The starting design is a 126-residue nanobody (VHH) set against a phage head-tail adapter protein from a bacterial source.

Target sequence: MRKSRTGKMNTIICFWEYQPHKGPEPGDEEKVILYKARAEVYDPSKKDLEILNGKGTKKAVTVVIRDTRGDYIPSNKHYVEIDDYRLQGKWNIIDVRNDISENRFITIILGMIDDV

Starting nanobody: QVQLQESGGGLVQAGGSLRLSCAASGNTLSIGATGWYRQAPGKERELVASIAGFTTTYYADSVKGRFTISRDNAKNTVYLQMNSLKPEDTAVYYCAAQAIGQRYRRGGGEGYYNYWGQGTQVTVSS

Modelled complex:
């Protein structure tokens, strides 16, 4: 995996999903923010692209966050938004790698499907 | 704990513009969605615009095309740009923010937001 420009957790990301409408906005479903964290963001690596199968994928990125300690459990049904102008869009969670030995960090592989 | 401070209100002629700011302080990573409400005299408070995450926005029909909500995470600030103002836009405008991880209270509406600012007056003269 090649490292990007960041070795610091300075990028804000949020985890979200669609839920049936519960907020004040009208509509049948709404975007609900599940968790927000500072992250290290890495450029796509060859390994990350292979996990995504490469097919139909526009972009891949790896993010690392501190362990959530159960406050939020990442799921491949959740989406991620990254606060970086180069990485805007709806990111799918492809793989979640917990640091079981130290329980300090979670590595998450993000991909963007080719649906424009 | 999060505190919200509105600014940017005032008196403006119909057709004019104002930009409201909502500055957040404290544990800003606990903020999910941010919205703007307004309350005119004698009327119920209504949702005007909201932003979830970084880019997902909502606008009330009465303000679509005239108002724009945006954010600047570096300043922990959410803005409401109000263009083509009309006398019926006269109200106290409130900034509100959702706490992530708090159970949603039944009843929807204002109970969805956990933090509220003090409000800023916008007056649009004919």
């Amino acid at each position: 995996m090649r490292k990007s420009r960041t070795g610091k957790m300075n990028t804000i990301i949020c985890f979200w999903e669609y839920q049936p409408h519960k907020g004040p906005e009208p509509g049948d479903e709404e975007k609900v923010i599940l968790y927000k964290a500072r992250a290290e963001v890495y450029d796509p690596s060859k390994k990350d692209l292979e996990i995504l199968n490469g097919k139909g994928t526009k972009k891949a990125v790896t993010v690392v966050i501190r362990d959530t300690r159960g406050d939020y459990i990442p799921s491949n049904k959740h989406y991620v938004e990254i606060d970086d102008y180069r990485l805007q869009g709806k990111w799918n969670i492809i793989d979640v790698r917990n640091d079981i030995s130290e329980n300090r960090f979670i590595t998450i592989i993000l991909g963007m499907i080719d649906d424009v | 704990q999060v505190q919200l401070q509105e600014s940017g209100g005032g008196l403006v002629q119909a057709g004019g513009s104002l930009r409201l700011s909502c500055a957040a302080s404290g544990n800003t990573l606990s903020i999910g969605a941010t919205g703007w409400y307004r309350q005119a005299p004698g009327k119920e408070r209504e949702l005007v615009a909201s932003i979830a995450g970084f880019t997902t926005t909502y606008y009330a029909d009465s303000v679509k095309g005239r108002f724009t909500i945006s954010r600047d995470n570096a300043k922990n600030t959410v803005y409401l740009q109000m263009n083509s103002l009309k006398p019926e836009d006269t109200a106290v405008y409130y900034c509100a923010a959702q706490a992530i991880g708090q159970r949603y209270r039944r009843g929807g509406g204002e109970g969805y937001y956990n933090y509220w600012g003090q409000g800023t007056q916008v007056t649009v003269s004919s």

Residues are numbered sequentially along each chain, without an antibody numbering scheme. All structures here are computed models, and the binding outcomes drawn from them are predictions, not measurements.

The nanobody lies across the target's strands, with CDR2 beside target residues 12–14 and 81–83, and CDR1 and CDR3 along residues 33–36. Its framework reaches target E25 and D83. Each variant is compared with the parent, the best design up to that point.

The first variant is G53V/T55S/Y112K. G53 grazes target C14, K31, I33 and E81, T55 hydrogen-bonds to target E81, and Y112 brushes target E30. It scores far below the parent and yields no reliable pose. Valine may not fit where glycine lies so near the target, although any of the three substitutions could be responsible.

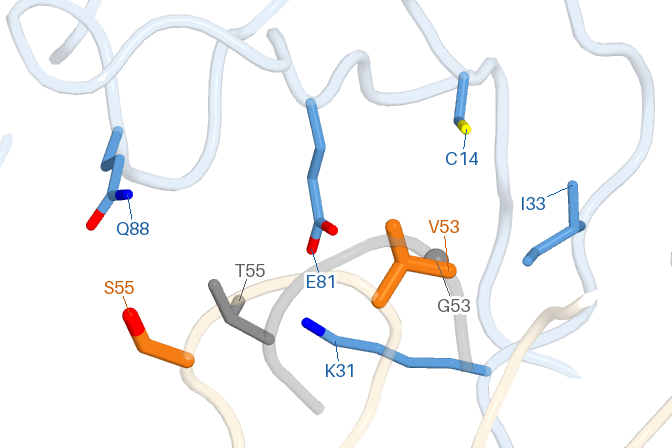
G53V/T55S near target C14, K31, I33 and E81, with old side chains gray, new ones orange and target residues blue. These views use one predicted model apiece and draw its polar contacts as dashes; the description keeps to bonds found in a majority of the models.

T56F replaces a CDR2 threonine that rests against target K31 and hydrogen-bonds to it. Predicted binding is improved, and this variant becomes the parent. The ring packs against target W16, K31, I33 and E81, while framework N73 gains contact with target I12. Covering these hydrophobic residues and the aliphatic stems of the charged ones probably outweighs the lost hydrogen bond.

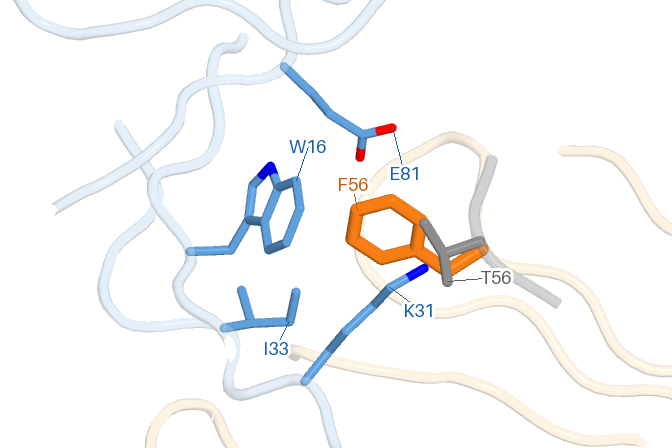
T56F with target W16, K31, I33 and E81.

I31E/F56M changes that phenylalanine along with a CDR1 residue whose backbone hydrogen-bonds to target K36. Computed binding goes down sharply, and no dependable complex emerges. Flexible methionine may substitute poorly for a flat ring, or a charge at position 31 may unsettle CDR1.

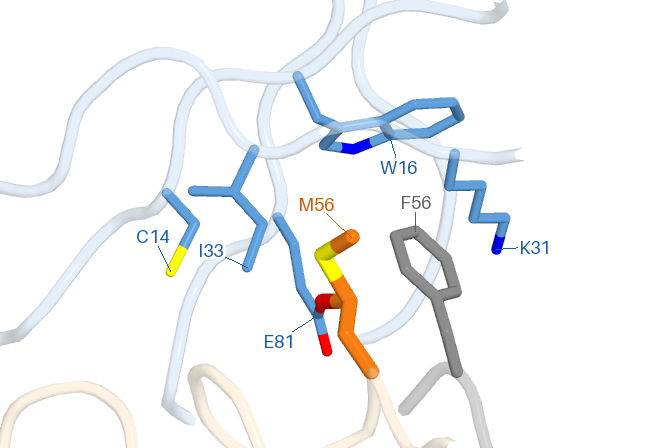
F56M with target W16, K31, I33 and E81.

T55S/F56Y makes two conservative substitutions, at residues that both touch target E81. The variant underperforms in silico by a wide margin. S55 keeps its hydrogen bonds, but Y56 retains only target W16 and K31. Framework R71 also loses the salt bridge it makes with target D83 in the parent and approaches the like-charged target K36. The added hydroxyl may be hard to accommodate, though the missing threonine methyl could matter too.

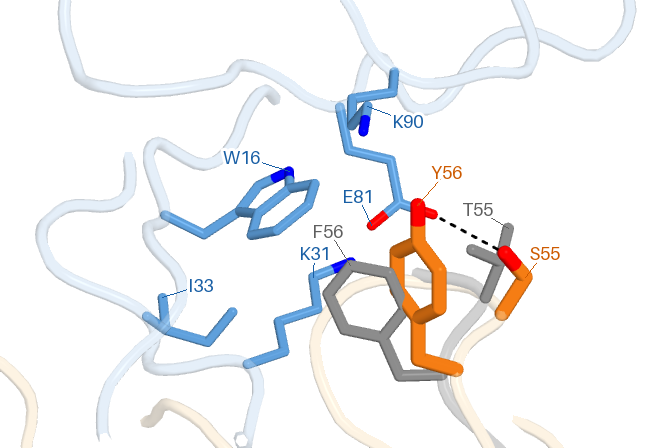
T55S/F56Y with target W16, K31, I33 and E81.

In L29Y/G32I/R105T, the original leucine leans on target K36, the glycine skims target I33, and the arginine lightly touches target H21, K22, E25 and E30. Predicted binding is greatly reduced. Y29 reaches target I12 and R38, and I32 packs on target I33 and K36, but the pose shifts and the R71 salt bridge disappears, along with packing by N73 and I100. The bulkier CDR1 seems to gain its contacts at the expense of existing ones.

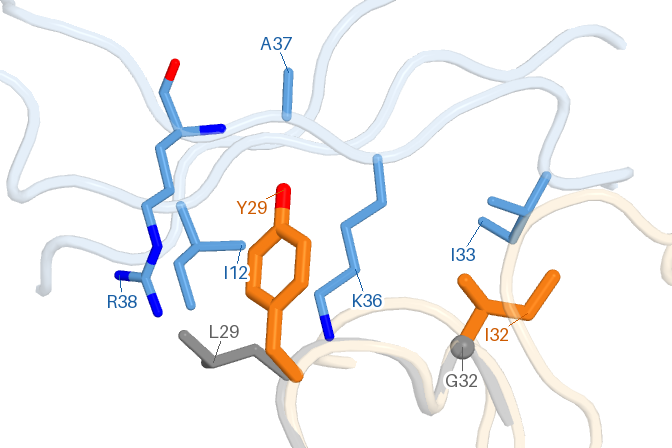
L29Y/G32I near target I12, I33, K36 and R38, with the old binder laid onto the new pose.

G32L/F54L pairs the same glycine with F54, which packs against target I12, I13, C14, E81, I82 and D83. Predicted binding is essentially unchanged, so the parent stays. L54 gives up target I12 and I13, while L32 meets target I33 and Y35. The pose moves, adding CDR1 contacts but breaking the backbone hydrogen bond between G101 and target I33. Gains and losses may roughly cancel.

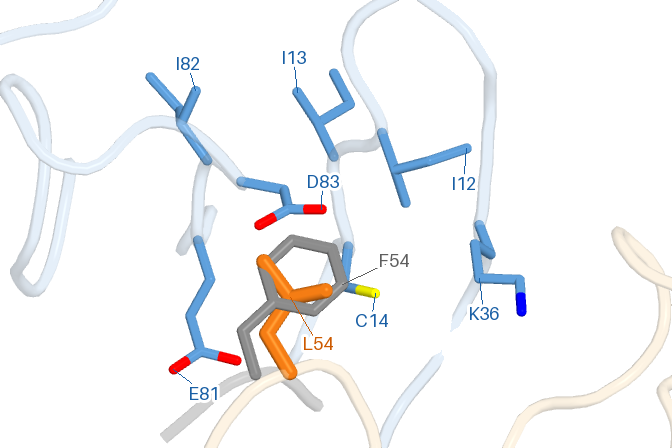
F54L with target I12, I13, C14 and E81–D83.

I100V/R103N alters CDR3. I100 sits against target I33 and L34, while R103 hydrogen-bonds to target Q19, forms a salt bridge with target E30 and lies near the positive target K22. The variant scores above the parent and replaces it. V100 now touches target I33, Y35 and K36, and N103 only target V32. A better fit for valine or relief of charge repulsion could explain the gain, but the two cannot be separated.

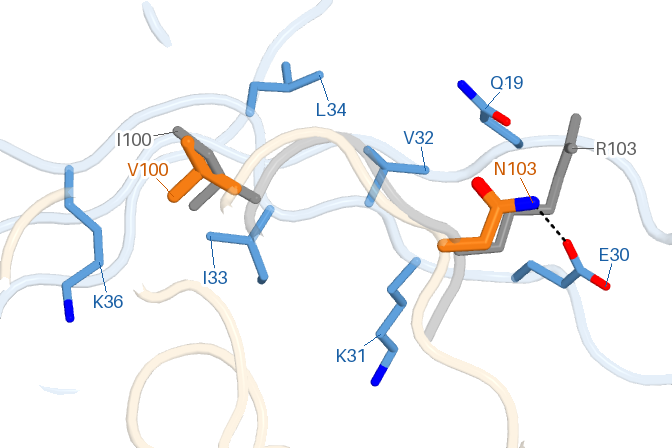
I100V/R103N with target Q19, E30, V32, I33 and K36.

F54H/Y104W exchanges the ring lying over target I12–C14 and a tyrosine in slight contact with target E30. These substitutions are predicted to impair binding severely, and the model settles on no clear pose. Histidine may be too polar for the patch, or tryptophan too large for its place in CDR3.

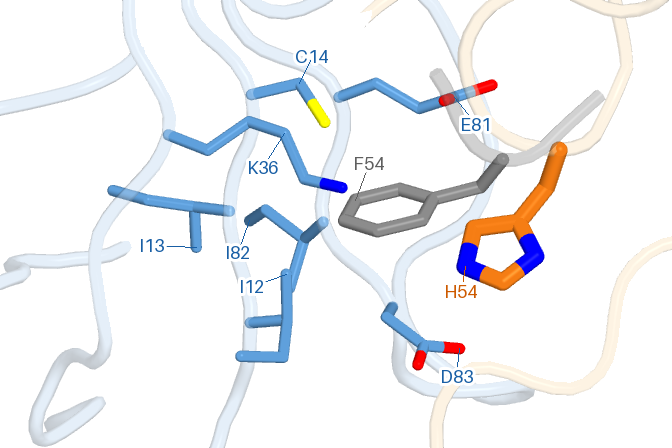
F54H with target I12, I13, C14 and E81–D83.

I31L/Y104P changes the same tyrosine and the isoleucine whose backbone bonds to target K36. Computed binding falls steeply, again without a trustworthy pose. Proline restricts the backbone and lacks an amide hydrogen, which could disturb how CDR3 meets the target strand, but leucine may also contribute.

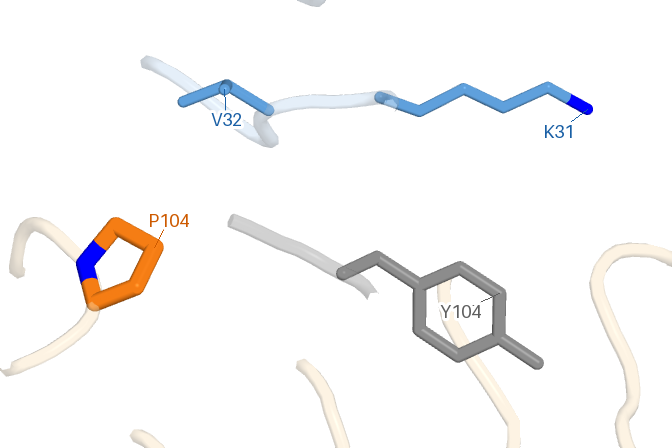
Y104P near target K31 and V32, with the variant laid onto the earlier design's pose.

G32N/F56V/R105G involves the glycine beside target I33, the ring against target W16, and an arginine now lying on target E30 near K22. This variant scores well below the parent and cannot be placed with confidence. Valine is probably too short to span the ring's site, though the other substitutions cloud the interpretation.

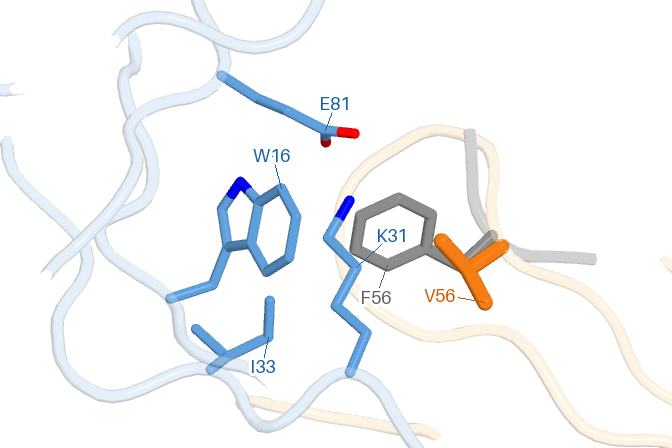
F56V with target W16, K31, I33 and E81.

I31D/G53I substitutes the residue bonded to target K36 and the glycine close to target C14, I33 and E81. Predicted binding drops heavily, and no convincing pose is found. As with valine earlier, a branched side chain at 53 may crowd the interface, although every change at 31 has also accompanied a large loss.

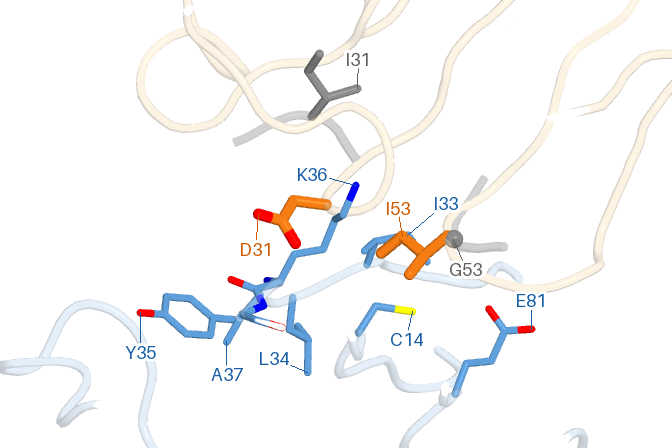
I31D/G53I near target C14, I33, K36 and E81, with the variant laid onto the earlier design's pose.

F54R/F56D puts charges in place of the CDR2 rings that cover target I12–C14 and W16. It underperforms badly in silico. R54 forms a salt bridge with target D83 but loses the ring's packing, D56 scarcely reaches target K31, and T55 loses a hydrogen bond to target E81. Charge pairing apparently cannot replace the hydrophobic contact.

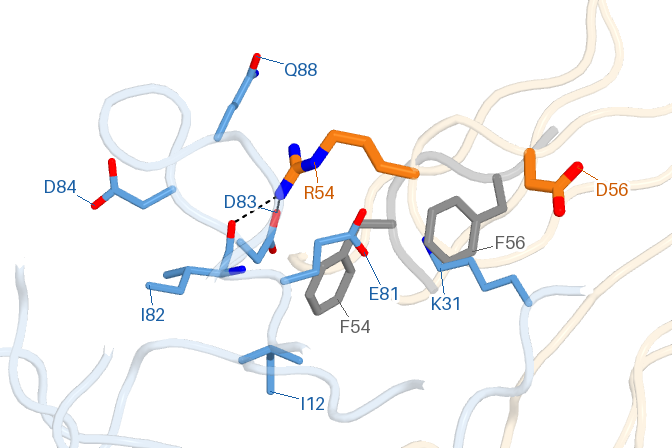
F54R/F56D with target I12, K31, E81 and D83.

F56S/R106H changes the ring between target W16 and I33, plus an arginine with no persistent target contact. Predicted binding is much reduced. S56 touches only target K31 and H106 stays clear of the target, making lost packing at 56 the likelier cause.

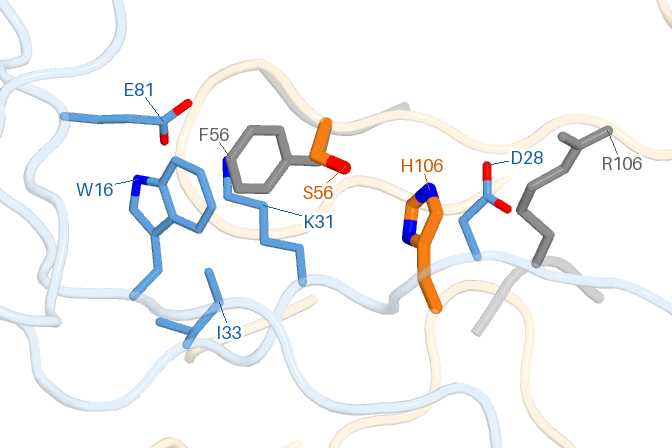
F56S/R106H with target W16, K31, I33 and E81.

F54D/F56G/G101S replaces both packing rings and the glycine that pairs with the backbone of target I33. The variant scores far below the parent, with no credible pose. It strips hydrophobic surface from CDR2 and brings an acid toward target E81 and D83, either of which could be costly.

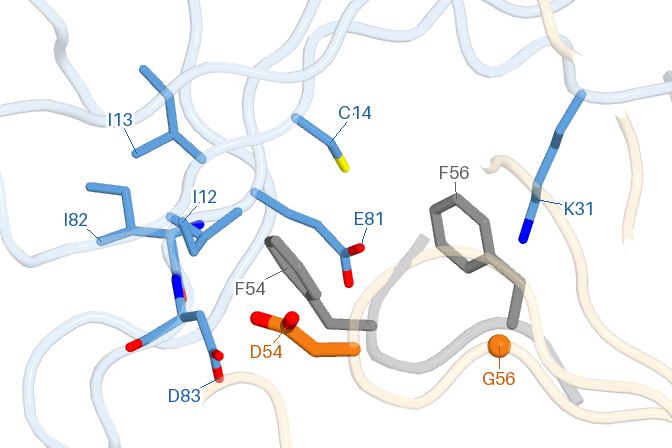
F54D/F56G near target I12, C14, K31, E81 and D83, with the variant laid onto the earlier design's pose.

A99L/N103R/R106P restores arginine where asparagine touches target V32 and changes two residues lacking steady target contact. Computed binding goes up, giving a new parent. R103 regains target Q19, K22 and the E30 salt bridge and bonds to the backbone of target P20, while V100 loses target Y35. L99 and P106 make no lasting contact, but may help shape the loop. Since improvements have accompanied both removal and return of R103, its own contribution remains uncertain.

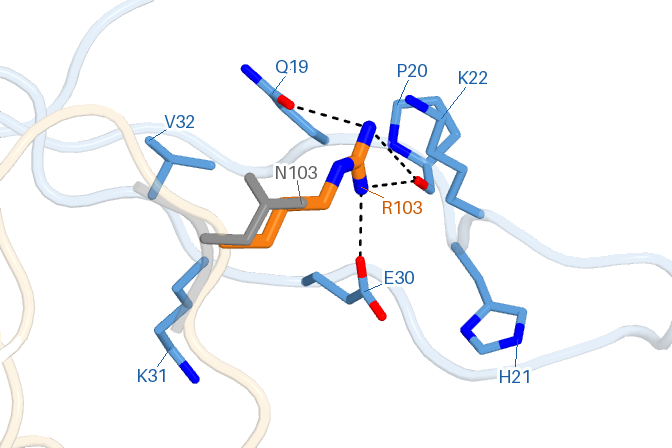
N103R with target Q19, P20, K22 and E30.

E110R reverses the charge of a CDR3 residue that makes no sustained contact with the target. The variant scores about level with the parent and is not retained. R110 also stays away from the interface, which probably explains the indifference.

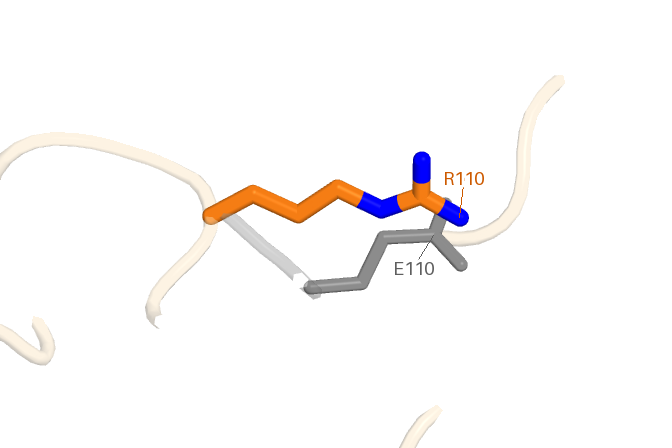
E110R, with the old binder laid onto the new pose and no target residue close enough to be drawn.

The best design overall carries T56F/A99L/I100V/R106P. It has a confidently modelled interface and is predicted to bind far better than the starting nanobody.

Final nanobody: QVQLQESGGGLVQAGGSLRLSCAASGNTLSIGATGWYRQAPGKERELVASIAGFTFTYYADSVKGRFTISRDNAKNTVYLQMNSLKPEDTAVYYCAAQLVGQRYRPGGGEGYYNYWGQGTQVTVSS

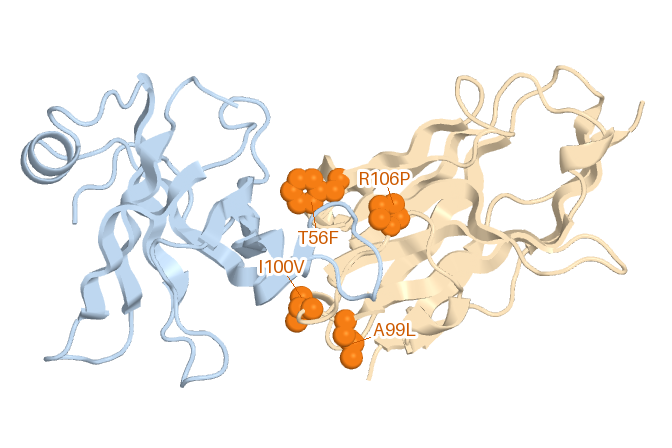
The final complex, with the target pale blue, the binder pale orange and side chains differing from the start as orange spheres.

For this target, the predictions favor a hydrophobic CDR2. Phenylalanine at 56, against target W16, K31 and I33, is the only gain traced to a single substitution. Position 54 suits phenylalanine over target I12–C14, with leucine tolerated alongside G32L. Around this core, the best model has T55 hydrogen-bonded to target E81, R71 and N73 engaging target D83, and L29 and I31 at target K36. In CDR3, V100 supplies compact hydrophobic packing, G101 and Y104 pair with the backbone of target I33 and K31, and R103 and R105 form salt bridges with target E30.

The predictions disfavor polar or charged residues at 54, departures from phenylalanine at 56, branched side chains in place of G53, and replacement of I31 or Y104, although all were tested only in combination. New contacts that displace the pose offer no predicted advantage.